The target is Protein Wnt-1 from Gallus gallus.

Target sequence: VNNSGRWWGIINVASSTNLLTDSGSVQLVLEPGLQLLSRKQRRLIRQNPGILHSVSAGLQSAVRECQWQFRNRRWNCPTSQGPNIFGKIVNRGCRETAFIFAITSAGVTHSVARSCSEGSIESCTCDYRRRGPGGPDWHWGGCSDNIDFGRLFGREFVDSSEKGRDLRFLMNLHNNEAGRMTVFSEMRQECKCHGMSGSCTVRTCWMRLPTFRAVGDVLKDRFDGASRVIYGNKGSNRASRVELHHLEPENPAHKPPSPHDLVYFEKSPNFCTYSGKMGTAGTAGRACNSSSPGLDGCELLCCGRGFRTRTQRVTERCNCTFHWCCHVSCLNCTNTQVLHECL

Starting minibinder sequence: MTLPYLIEMEDRDGNEYDGAVHIYLDENGTFSPDMTVDVFIFDEDDEELAELGNNEGEEHPDLDFRVEVLSDDRLRIELVFRGETYEAVFEL

Predicted structure:
């Protein structure tokens, strides 16, 4: 059974490779998680030896970044060990869903593009299409990260599970593209100087991928400004009988969302309390800051239910001394920590 | 709430299709006998070949389907497209 986003579960599966054999054929390691991929996804993996590792690494980066960006929010991007790593929220059309689709799409695009320049994928290389003089004192050279390959593969692989005509399908495709476009738009030129010592008379420059943190920061800003949308020409989620190909803002006076904007169509569930049916973990037990009026503060994070305060003794290494030739010796220090946790 | 499911289809001639099944759950988030279901058939190039819902009076010459709720969290679908039958069980 294939659900939207189930393929992300490959990050919970043991290492998989699709390396070329001595005979020149591609050999896939059979893994329990291969059934998580669609037929088209498996075909794409076979056609691109070495790329499965890059996809998995990209998803792992996306998960880490999602958890970092939301660490102080009621919803903190929780994951599980099963195939549905983000849980049921991916089946909704809320703002958090939008971020998940964008950051995972960005992660795959980023990792694949980087892997081309690292030589880990046999079917792609550095982007050598920029050549020659770029300006009066510099020229294109070196190894540009292959964002075009990353975006093309990312679109074909990531979007392959999104089939249909309803608003959720269009939203997911839009947000996937927003993620990929963010990786592209955040690329920067990097240069190396040549010439006499202390001189930068000639420069060689290439295009470099952004840090993935920079991608996460941009997408988090887009999350904060995400647009609620509807099907064009219709005020209903169920548009299966209408040949519509675009999203429109819920308020017709607003501008249409740009390709970089994140979009959603329903309000977020209540993240304050546990719900197995809605897939929410609740905020009970979350550490909070009792002195902060902000999002990490106990008032907001605990949803007004209050918090408990406890103390614990923590023993940690301290007064570490580096001894010549790789030896470190430390004392043990005991400190008391005050912790606040949501009720 | 809309749940998307996918049925990977191949007919006896080797033609490949994707059967997208959209399930519209109520606010309780469970399968029910009265739920709205839409089915879309796509070719390998993601072009739509057919669509059909379980709305009153809908028919398609090449596509039919029926659903059977097995439990609050399990659903069986039987889909007929161009004379070939496909089956799947979906879980919440």
């Amino acid at each position: 059974v294939n659900n939207s986003g189930r393929w992300w579960g490959i990050i919970n599966v043991a290492s998989s490779t699709n390396l070329l054999t001595d005979s020149g054929s591609v050999q896939l390691v059979l893994e329990p998680g291969l059934q998580l991929l669609s037929r088209k996804q498996r075909r794409l993996i076979r056609q691109n030896p070495g790329i499965l590792h890059s996809v998995s690494a990209g998803l792992q980066s996306a998960v880490r970044e999602c958890q970092w960006q939301f660490r102080n929010r009621r919803w903190n991007c929780p994951t599980s060990q099963g195939p549905n790593i983000f849980g049921k929220i991916v089946n909704r059309g809320c703002r958090e869903t939008a971020f998940i689709f964008a950051i995972t799409s960005a992660g795959v695009t980023h990792s694949v593009a980087r892997s081309c320049s690292e030589g880990s994928i046999e079917s792609c290389t550095c982007d050598y299409r920029r050549r020659g003089p770029g300006g009066p004192d510099w020229h294109w050279g070196g190894c540009s990260d292959n964002i075009d390959f990353g975006r093309l593969f990312g679109r074909e692989f990531v979007d392959s599970s999104e089939k249909g005509r309803d608003l959720r399908f269009l939203m997911n495709l839009h947000n996937n593209e927003a993620g990929r476009m963010t990786v592209f738009s955040e690329m920067r030129q990097e240069c190396k100087c040549h010439g006499m010592s202390g001189s930068c008379t000639v420069r060689t420059c290439w295009m470099r991928l952004p840090t993935f943190r920079a991608v996460g920061d941009v997408l988090k800003d887009r999350f904060d400004g995400a647009s609620r949308v509807i099907y064009g020409n219709k005020g209903s989620n169920r548009a299966s009988r209408v040949e519509l190909h675009h999203l429109e803002p819920e308020n017709p006076a607003h501008k249409p969302p740009s390709p970089h904007d994140l979009v959603y169509f329903e309000k977020s569930p209540n993240f304050c309390t546990y719900s197995g049916k809605m897939g929410t973990a609740g905020t009970a037990g979350r550490a909070c800051n009792s002195s902060s009026p902000g999002l990490d503060g106990c008032e907001l994070l605990c949803c007004g239910r209050g918090f408990r305060t406890r103390t614990q003794r923590v023993t940690e290494r301290c007064n570490c001394t580096f001894h010549w030739c790789c030896h470190v010796s430390c004392l043990n220090c005991t400190n008391t920590q005050v912790l606040h946790e949501c009720l | 709430m809309t749940l998307p499911y996918l049925i990977e289809m191949e007919d006896r001639d080797g033609n490949e299709y994707d059967g997208a099944v959209h399930i519209y759950l109520d606010e309780n988030g469970t399968f029910s006998p009265d739920m709205t279901v839409d089915v879309f058939i796509f070719d390998e190039d993601d072009e739509e070949l057919a669509e059909l819902g379980n709305n009153e009076g809908e028919e398609h010459p090449d596509l039919d389907f029926r659903v059977e709720v097995l439990s609050d969290d399990r659903l069986r679908i039987e889909l007929v497209f161009r004379g070939e039958t496909y089956e799947a069980v979906f879980e919440l």

All structures and binding outcomes described here are computed rather than measured.

## Round 1: Positions 2 and 42

In the Thr2→Gln/Phe42→Tyr variant, predicted recognition of the target is essentially unchanged. On the binder's first strand, Thr2 only grazes the target, whereas Gln2 hydrogen-bonds to target Asp166 and engages Arg168. On the third strand, Phe42 rests against target Lys163, Gly164 and Arg165; Tyr42 keeps the Lys163 contact and hydrogen-bonds to the Gly164 backbone. Binder Ala20, Phe40 and Glu48 lose packing, which may offset the gains. Neither substitution is kept.

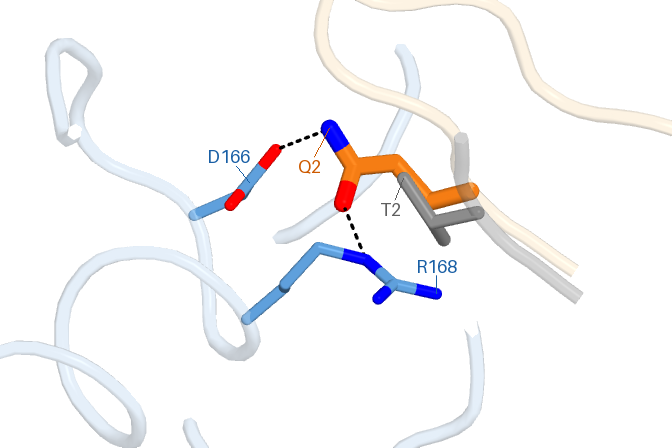
Thr2→Gln beside target Asp166 and Arg168, with the old side chain in gray, the new one in orange and target residues in blue. These views use one predicted model apiece and draw its polar contacts as dashes; the text counts only contacts that most of the models share.

## Round 2: Position 22

His22→Gln is predicted to be a wash. His22, on the binder's second strand, hydrogen-bonds to target Asp166 and the backbone of Lys163. Glutamine still bonds to Asp166 and finds the backbone of target Arg165 instead, so its amide appears to be a fair substitute for the polar ring. His22 stays.

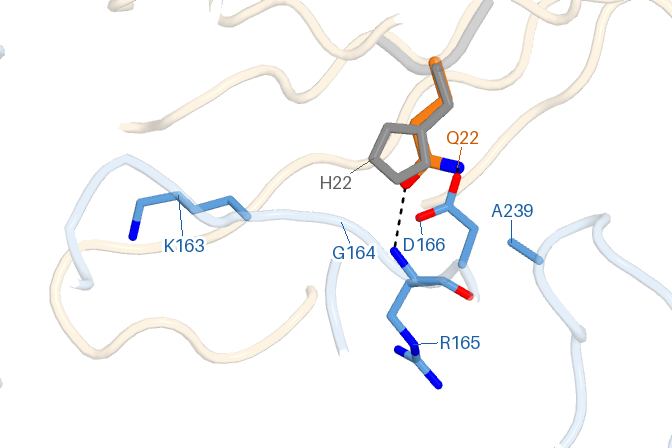
His22→Gln with target Lys163, Gly164, Arg165 and Asp166.

## Round 3: Position 90

Modelled binding after Phe90→Leu is about the same. Either side chain, projecting from the binder's seventh strand, lies against target Val1. This hydrophobic contact does not seem to need an aromatic ring. The starting design remains the best so far.

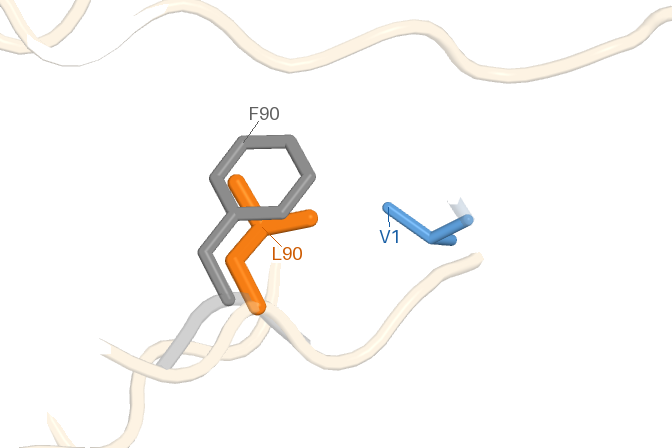
Phe90→Leu next to target Val1.

## Round 4: Position 58

The Glu58→Arg mutant is computed to be affinity-neutral. Glu58, in a binder loop, forms a salt bridge with target Arg241, while arginine makes no lasting contact. Since even a charge reversal is tolerated, that bridge probably contributes little, as is common for ion pairs exposed to water. The substitution is not carried forward.

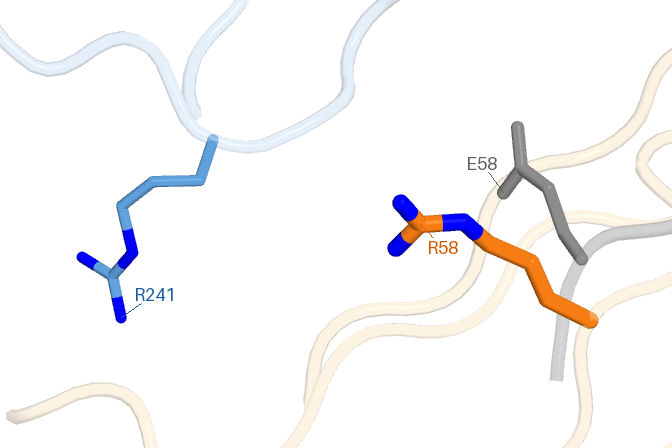
Glu58→Arg with target Arg241.

## Round 5: Position 5

In the Tyr5→Phe variant, predicted recognition is intact but no better. This first-strand ring stays against target Val1 and exchanges Asn3 for Asn2 as its other target neighbor, while binder His22 loses its hydrogen bond to target Asp166. The tyrosine hydroxyl appears dispensable, but with nothing gained, Tyr5 remains.

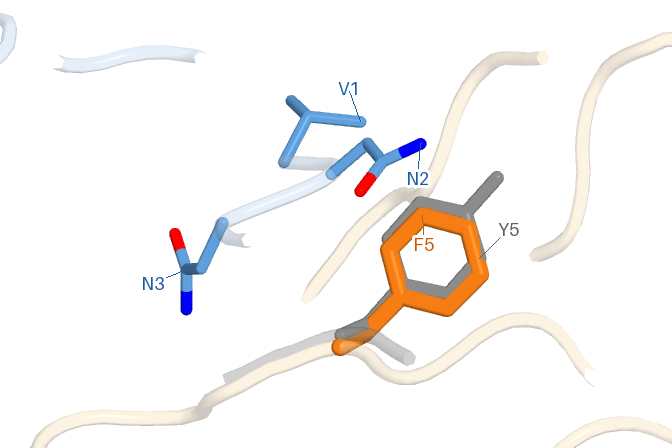
Tyr5→Phe beside target Val1, Asn2 and Asn3.

## Round 6: Position 4

Pro4→Gln is a predicted improvement. Pro4, on the binder's first strand, simply leans on target Arg168. Gln4 forms a backbone-to-backbone hydrogen bond with target Ser4, bonds to the backbones of Ser161 and Lys163, and touches Phe169. Nearby, binder Met1 settles against target Asn91, and binder Thr2 pairs with that residue's backbone.

Proline has neither a backbone NH nor a polar side chain. Glutamine supplies both, which plausibly explains the gain. This variant becomes the best design so far.

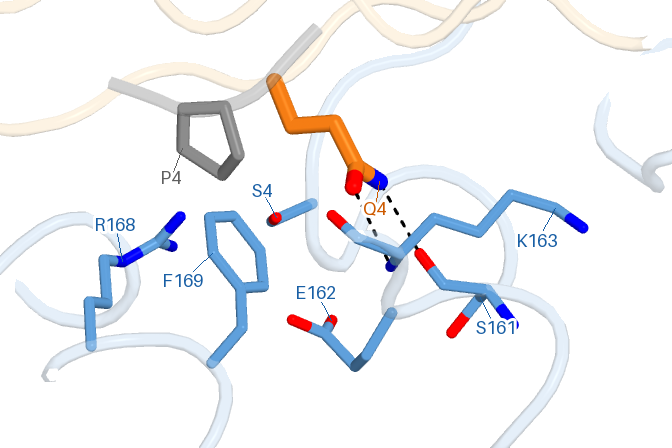
Pro4→Gln among target Ser4, Ser161, Lys163, Arg168 and Phe169.

## Round 7: Positions 9 and 17

Binding after Met9→Tyr/Tyr17→Glu is predicted to be much weaker. In the best design so far, Met9 on the first strand only brushes target Arg39, and Tyr17 on the second bonds to it through the binder backbone. The variant cannot be placed reliably on the target. Those modest contacts do not explain so large a loss, and neither substitution can be singled out. Both are discarded.

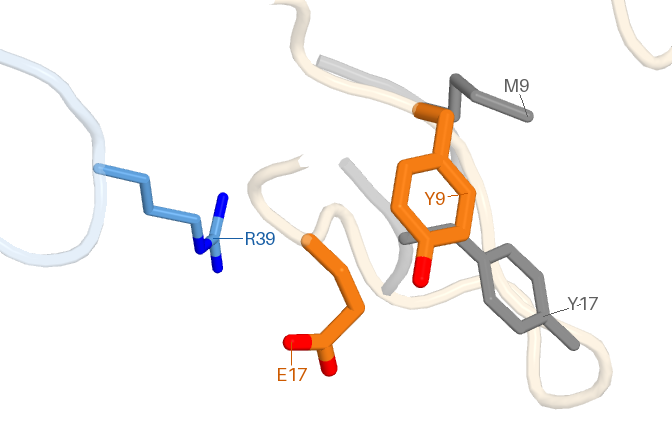
Met9→Tyr/Tyr17→Glu with target Arg39.

## Round 8: Positions 2 and 48

The Thr2→Leu/Glu48→Arg mutant is computed to be strongly affinity-reducing. Beforehand, binder Thr2 makes backbone hydrogen bonds with target Asn91 and Arg168, and Glu48 on the binder's fourth strand forms a salt bridge with target Arg165. Afterward, no dependable bound arrangement emerges. Arg48 would set one positive charge against another, a reasonable suspect, although its effect cannot be separated from that of Leu2. Neither is kept.

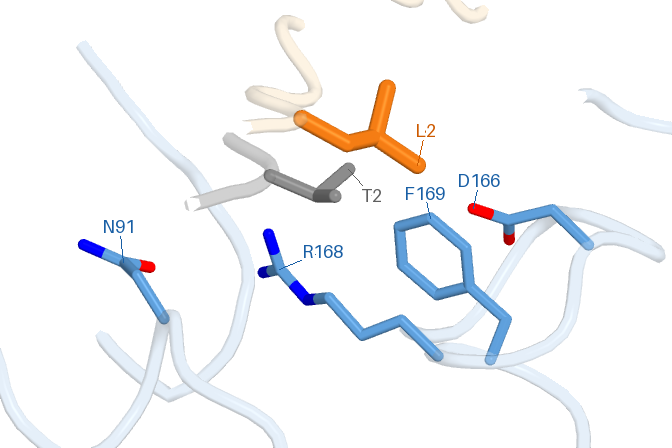
Thr2→Leu with target Asn91, Asp166, Arg168 and Phe169.

## Round 9: Position 22

In the His22→Trp variant, predicted recognition is poorer. With Gln4 in place, binder His22 hydrogen-bonds to the backbone of target Lys163 and touches Phe169. Tryptophan preserves both interactions and also presses against target Lys163, Gly164 and Asp166. More contact is therefore not necessarily better; the larger, less polar ring may fit poorly beside this polar loop. His22 is retained.

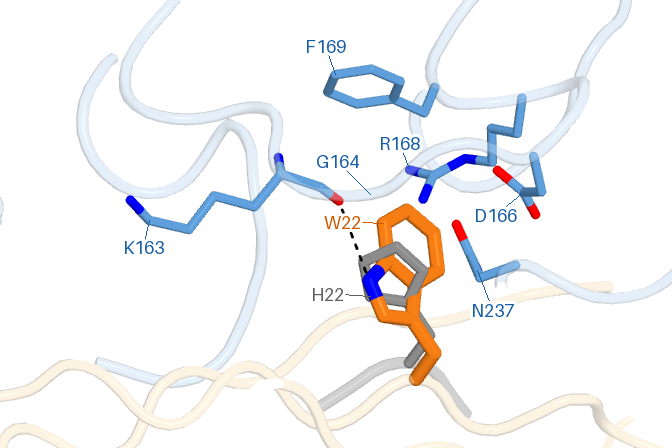
His22→Trp among target Lys163, Gly164, Asp166 and Phe169.

## Round 10: Position 22

His22→Leu is a predicted impairment. Leucine lies against target Gly164 and Phe169, but its side chain cannot hydrogen-bond to the Lys163 backbone. Despite new hydrogen bonds from binder Thr2 and Gln4, Thr2 loses its backbone pairing with target Asn91, and binder Asp18 loses its salt bridge to target Lys163. Together with the tryptophan and glutamine results, this suggests that the position suits a polar side chain of moderate size. Leucine is set aside.

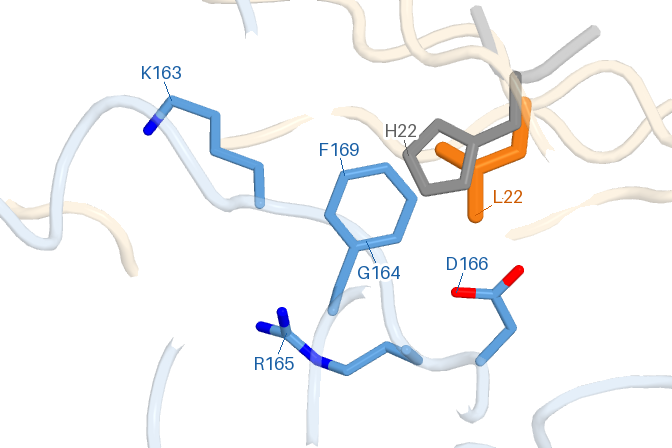
His22→Leu with target Lys163, Gly164, Asp166 and Phe169.

## Round 11: Position 27

Modelled binding after Glu27→Arg is weaker. Glu27, in a binder loop, scarcely reaches target Met278, and arginine finds no stable partner, so direct contacts do not explain the result. The backbone bond between binder Thr2 and target Asn91 disappears again, and added positive charge may be unwelcome near so basic a target surface. Glu27 stays.

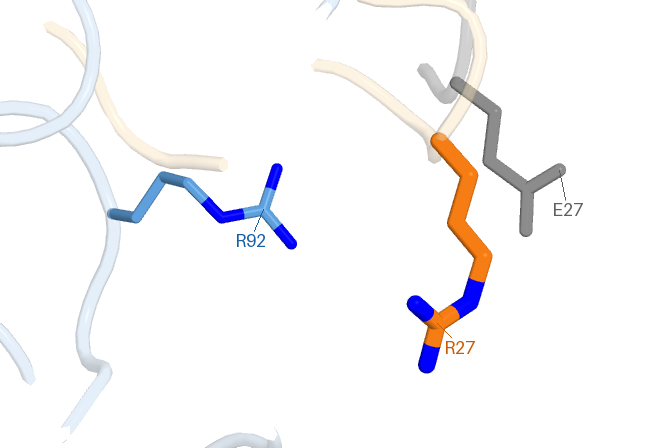
Glu27→Arg with target Arg92.

## Round 12: Position 2

The Thr2→Tyr mutant is computed to be affinity-enhancing. Tyrosine keeps threonine's backbone hydrogen bonds to target Asn91 and Arg168, and extends the packing from Arg168 to Gly93 and Met171. Elsewhere, binder Met1 gains a backbone hydrogen bond to target Glu266, and binder Glu8 a salt bridge to target Arg39. The broad ring probably helps by covering surface that threonine cannot reach while leaving the backbone pairing undisturbed. Tyr2 joins Gln4 in the best design so far.

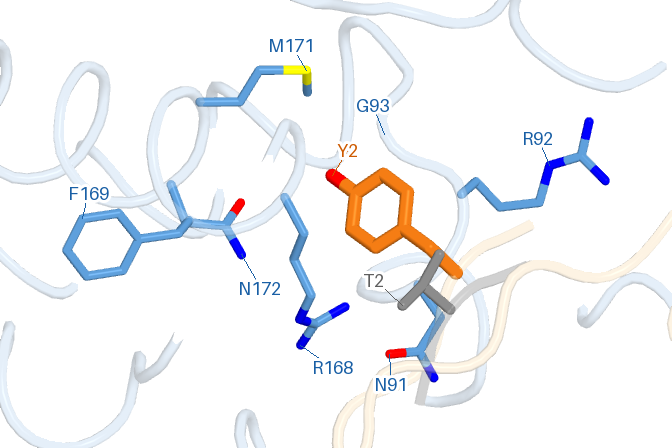
Thr2→Tyr among target Asn91, Gly93, Arg168 and Met171.

## Round 13: Positions 2 and 20

In the Tyr2→Lys/Ala20→Val variant, predicted recognition is far poorer. Lysine forms a salt bridge with target Asp166 but gives up tyrosine's packing and its backbone bonds to target Asn91 and Arg168, and the binder shifts on the target. On the binder's second strand, Val20 touches target Lys163 as alanine does. The new ion pair seems a poor trade for the lost contacts, though valine's extra bulk may also contribute. Both substitutions are dropped.

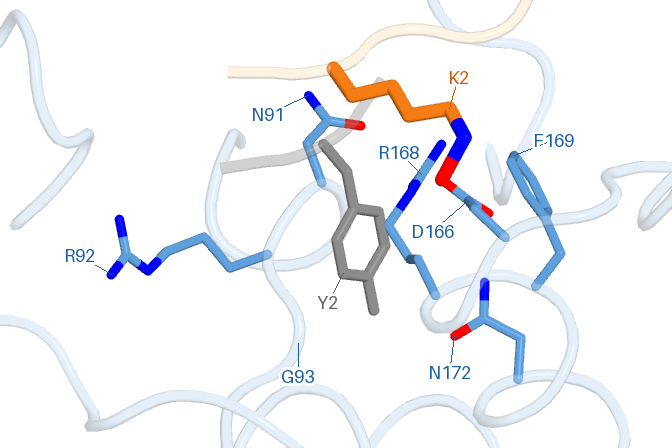
Tyr2→Lys with target Asn91, Gly93, Asp166 and Arg168.

## Round 14: Position 46

Asp46→Leu is predicted to be a severe impairment. Asp46, on the binder's fourth strand, forms salt bridges with target Lys40 and Lys163, linking separate stretches of the target chain. With leucine, the binder's placement becomes uncertain. A hydrocarbon side chain offers those lysines no countercharge, and because this substitution is made alone, it points to the carboxylate as an important anchor. Asp46 is retained.

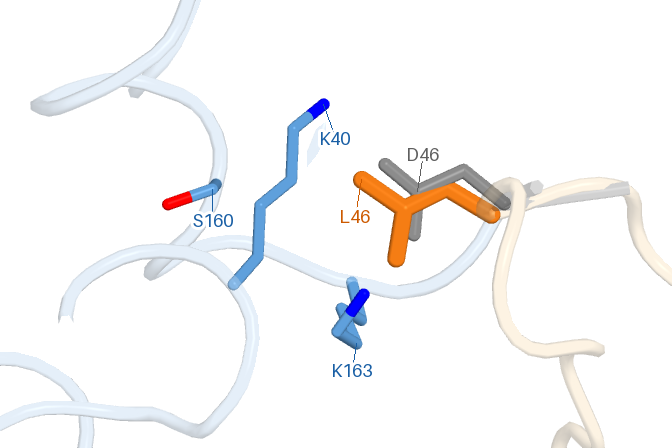
Asp46→Leu, with the variant overlaid on the earlier design's pose, beside target Lys40, Ser160 and Lys163.

## Round 15: Positions 3 and 59

Binding after Leu3→Tyr/Glu59→Arg is predicted to be stronger. On the binder's first strand, Tyr3 rests against target Asn91 just as Leu3 does, while loop position 59 has no persistent target contact with either side chain. Binder Tyr2 gains another backbone hydrogen bond to target Asn91 but loses its bond to Arg168 and its contact with Gly93, and binder Met1 lets go of target Glu266. These exchanges do not clearly explain the gain, and neither substitution can be credited alone. Both are kept.

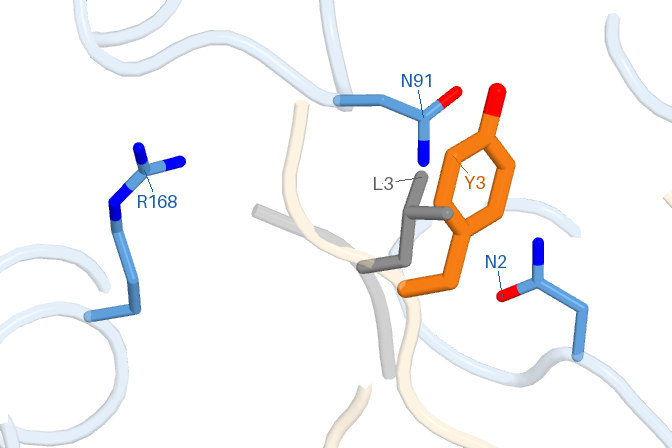
Leu3→Tyr with target Asn2, Asn91 and Arg168.

## The resulting design

The best design overall carries Thr2→Tyr/Leu3→Tyr/Pro4→Gln/Glu59→Arg. It is predicted to bind far better than the starting design, and its interface is modelled with confidence.

Final sequence: MYYQYLIEMEDRDGNEYDGAVHIYLDENGTFSPDMTVDVFIFDEDDEELAELGNNEGERHPDLDFRVEVLSDDRLRIELVFRGETYEAVFEL

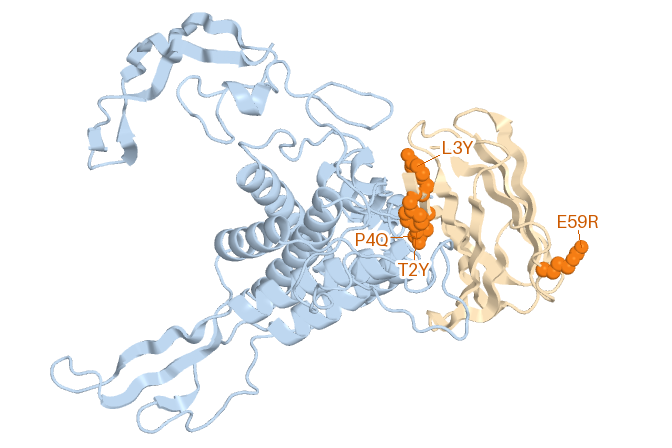
The final complex, with the target in pale blue, the binder in pale orange and side chains that differ from the start as orange spheres.

## What Wnt-1 wants from a binder

The predictions favor a first strand that hydrogen-bonds to the target's backbone. Binder position 2 does best with tyrosine, which lies against target Arg168 while its backbone pairs with Asn91. Position 4 prefers glutamine to proline, reaching the backbones of target Ser161 and Lys163. Binder Tyr3 is supported only in combination with Arg59.

Along the target loop from Lys163 to Asp166, the predictions favor a medium-sized polar residue at binder position 22 over leucine or tryptophan, with binder Phe40 and Phe42 providing aromatic packing. They also favor acidic side chains facing the target's lysines and arginines. The clearest case is binder Asp46, between target Lys40 and Lys163; binder Glu8, Glu16, Asp18, Asp38 and Glu51 form further salt bridges that remain untested. Binder positions 5, 58 and 90 tolerate the substitutions tried.

The changes to avoid, according to these predictions, are removing the charge at binder position 46, placing arginine at position 27, and disturbing the backbone pairing with target Asn91. Met9→Tyr/Tyr17→Glu, Thr2→Leu/Glu48→Arg and Tyr2→Lys/Ala20→Val are also strongly disfavored, although the evidence applies only to each pair as a whole.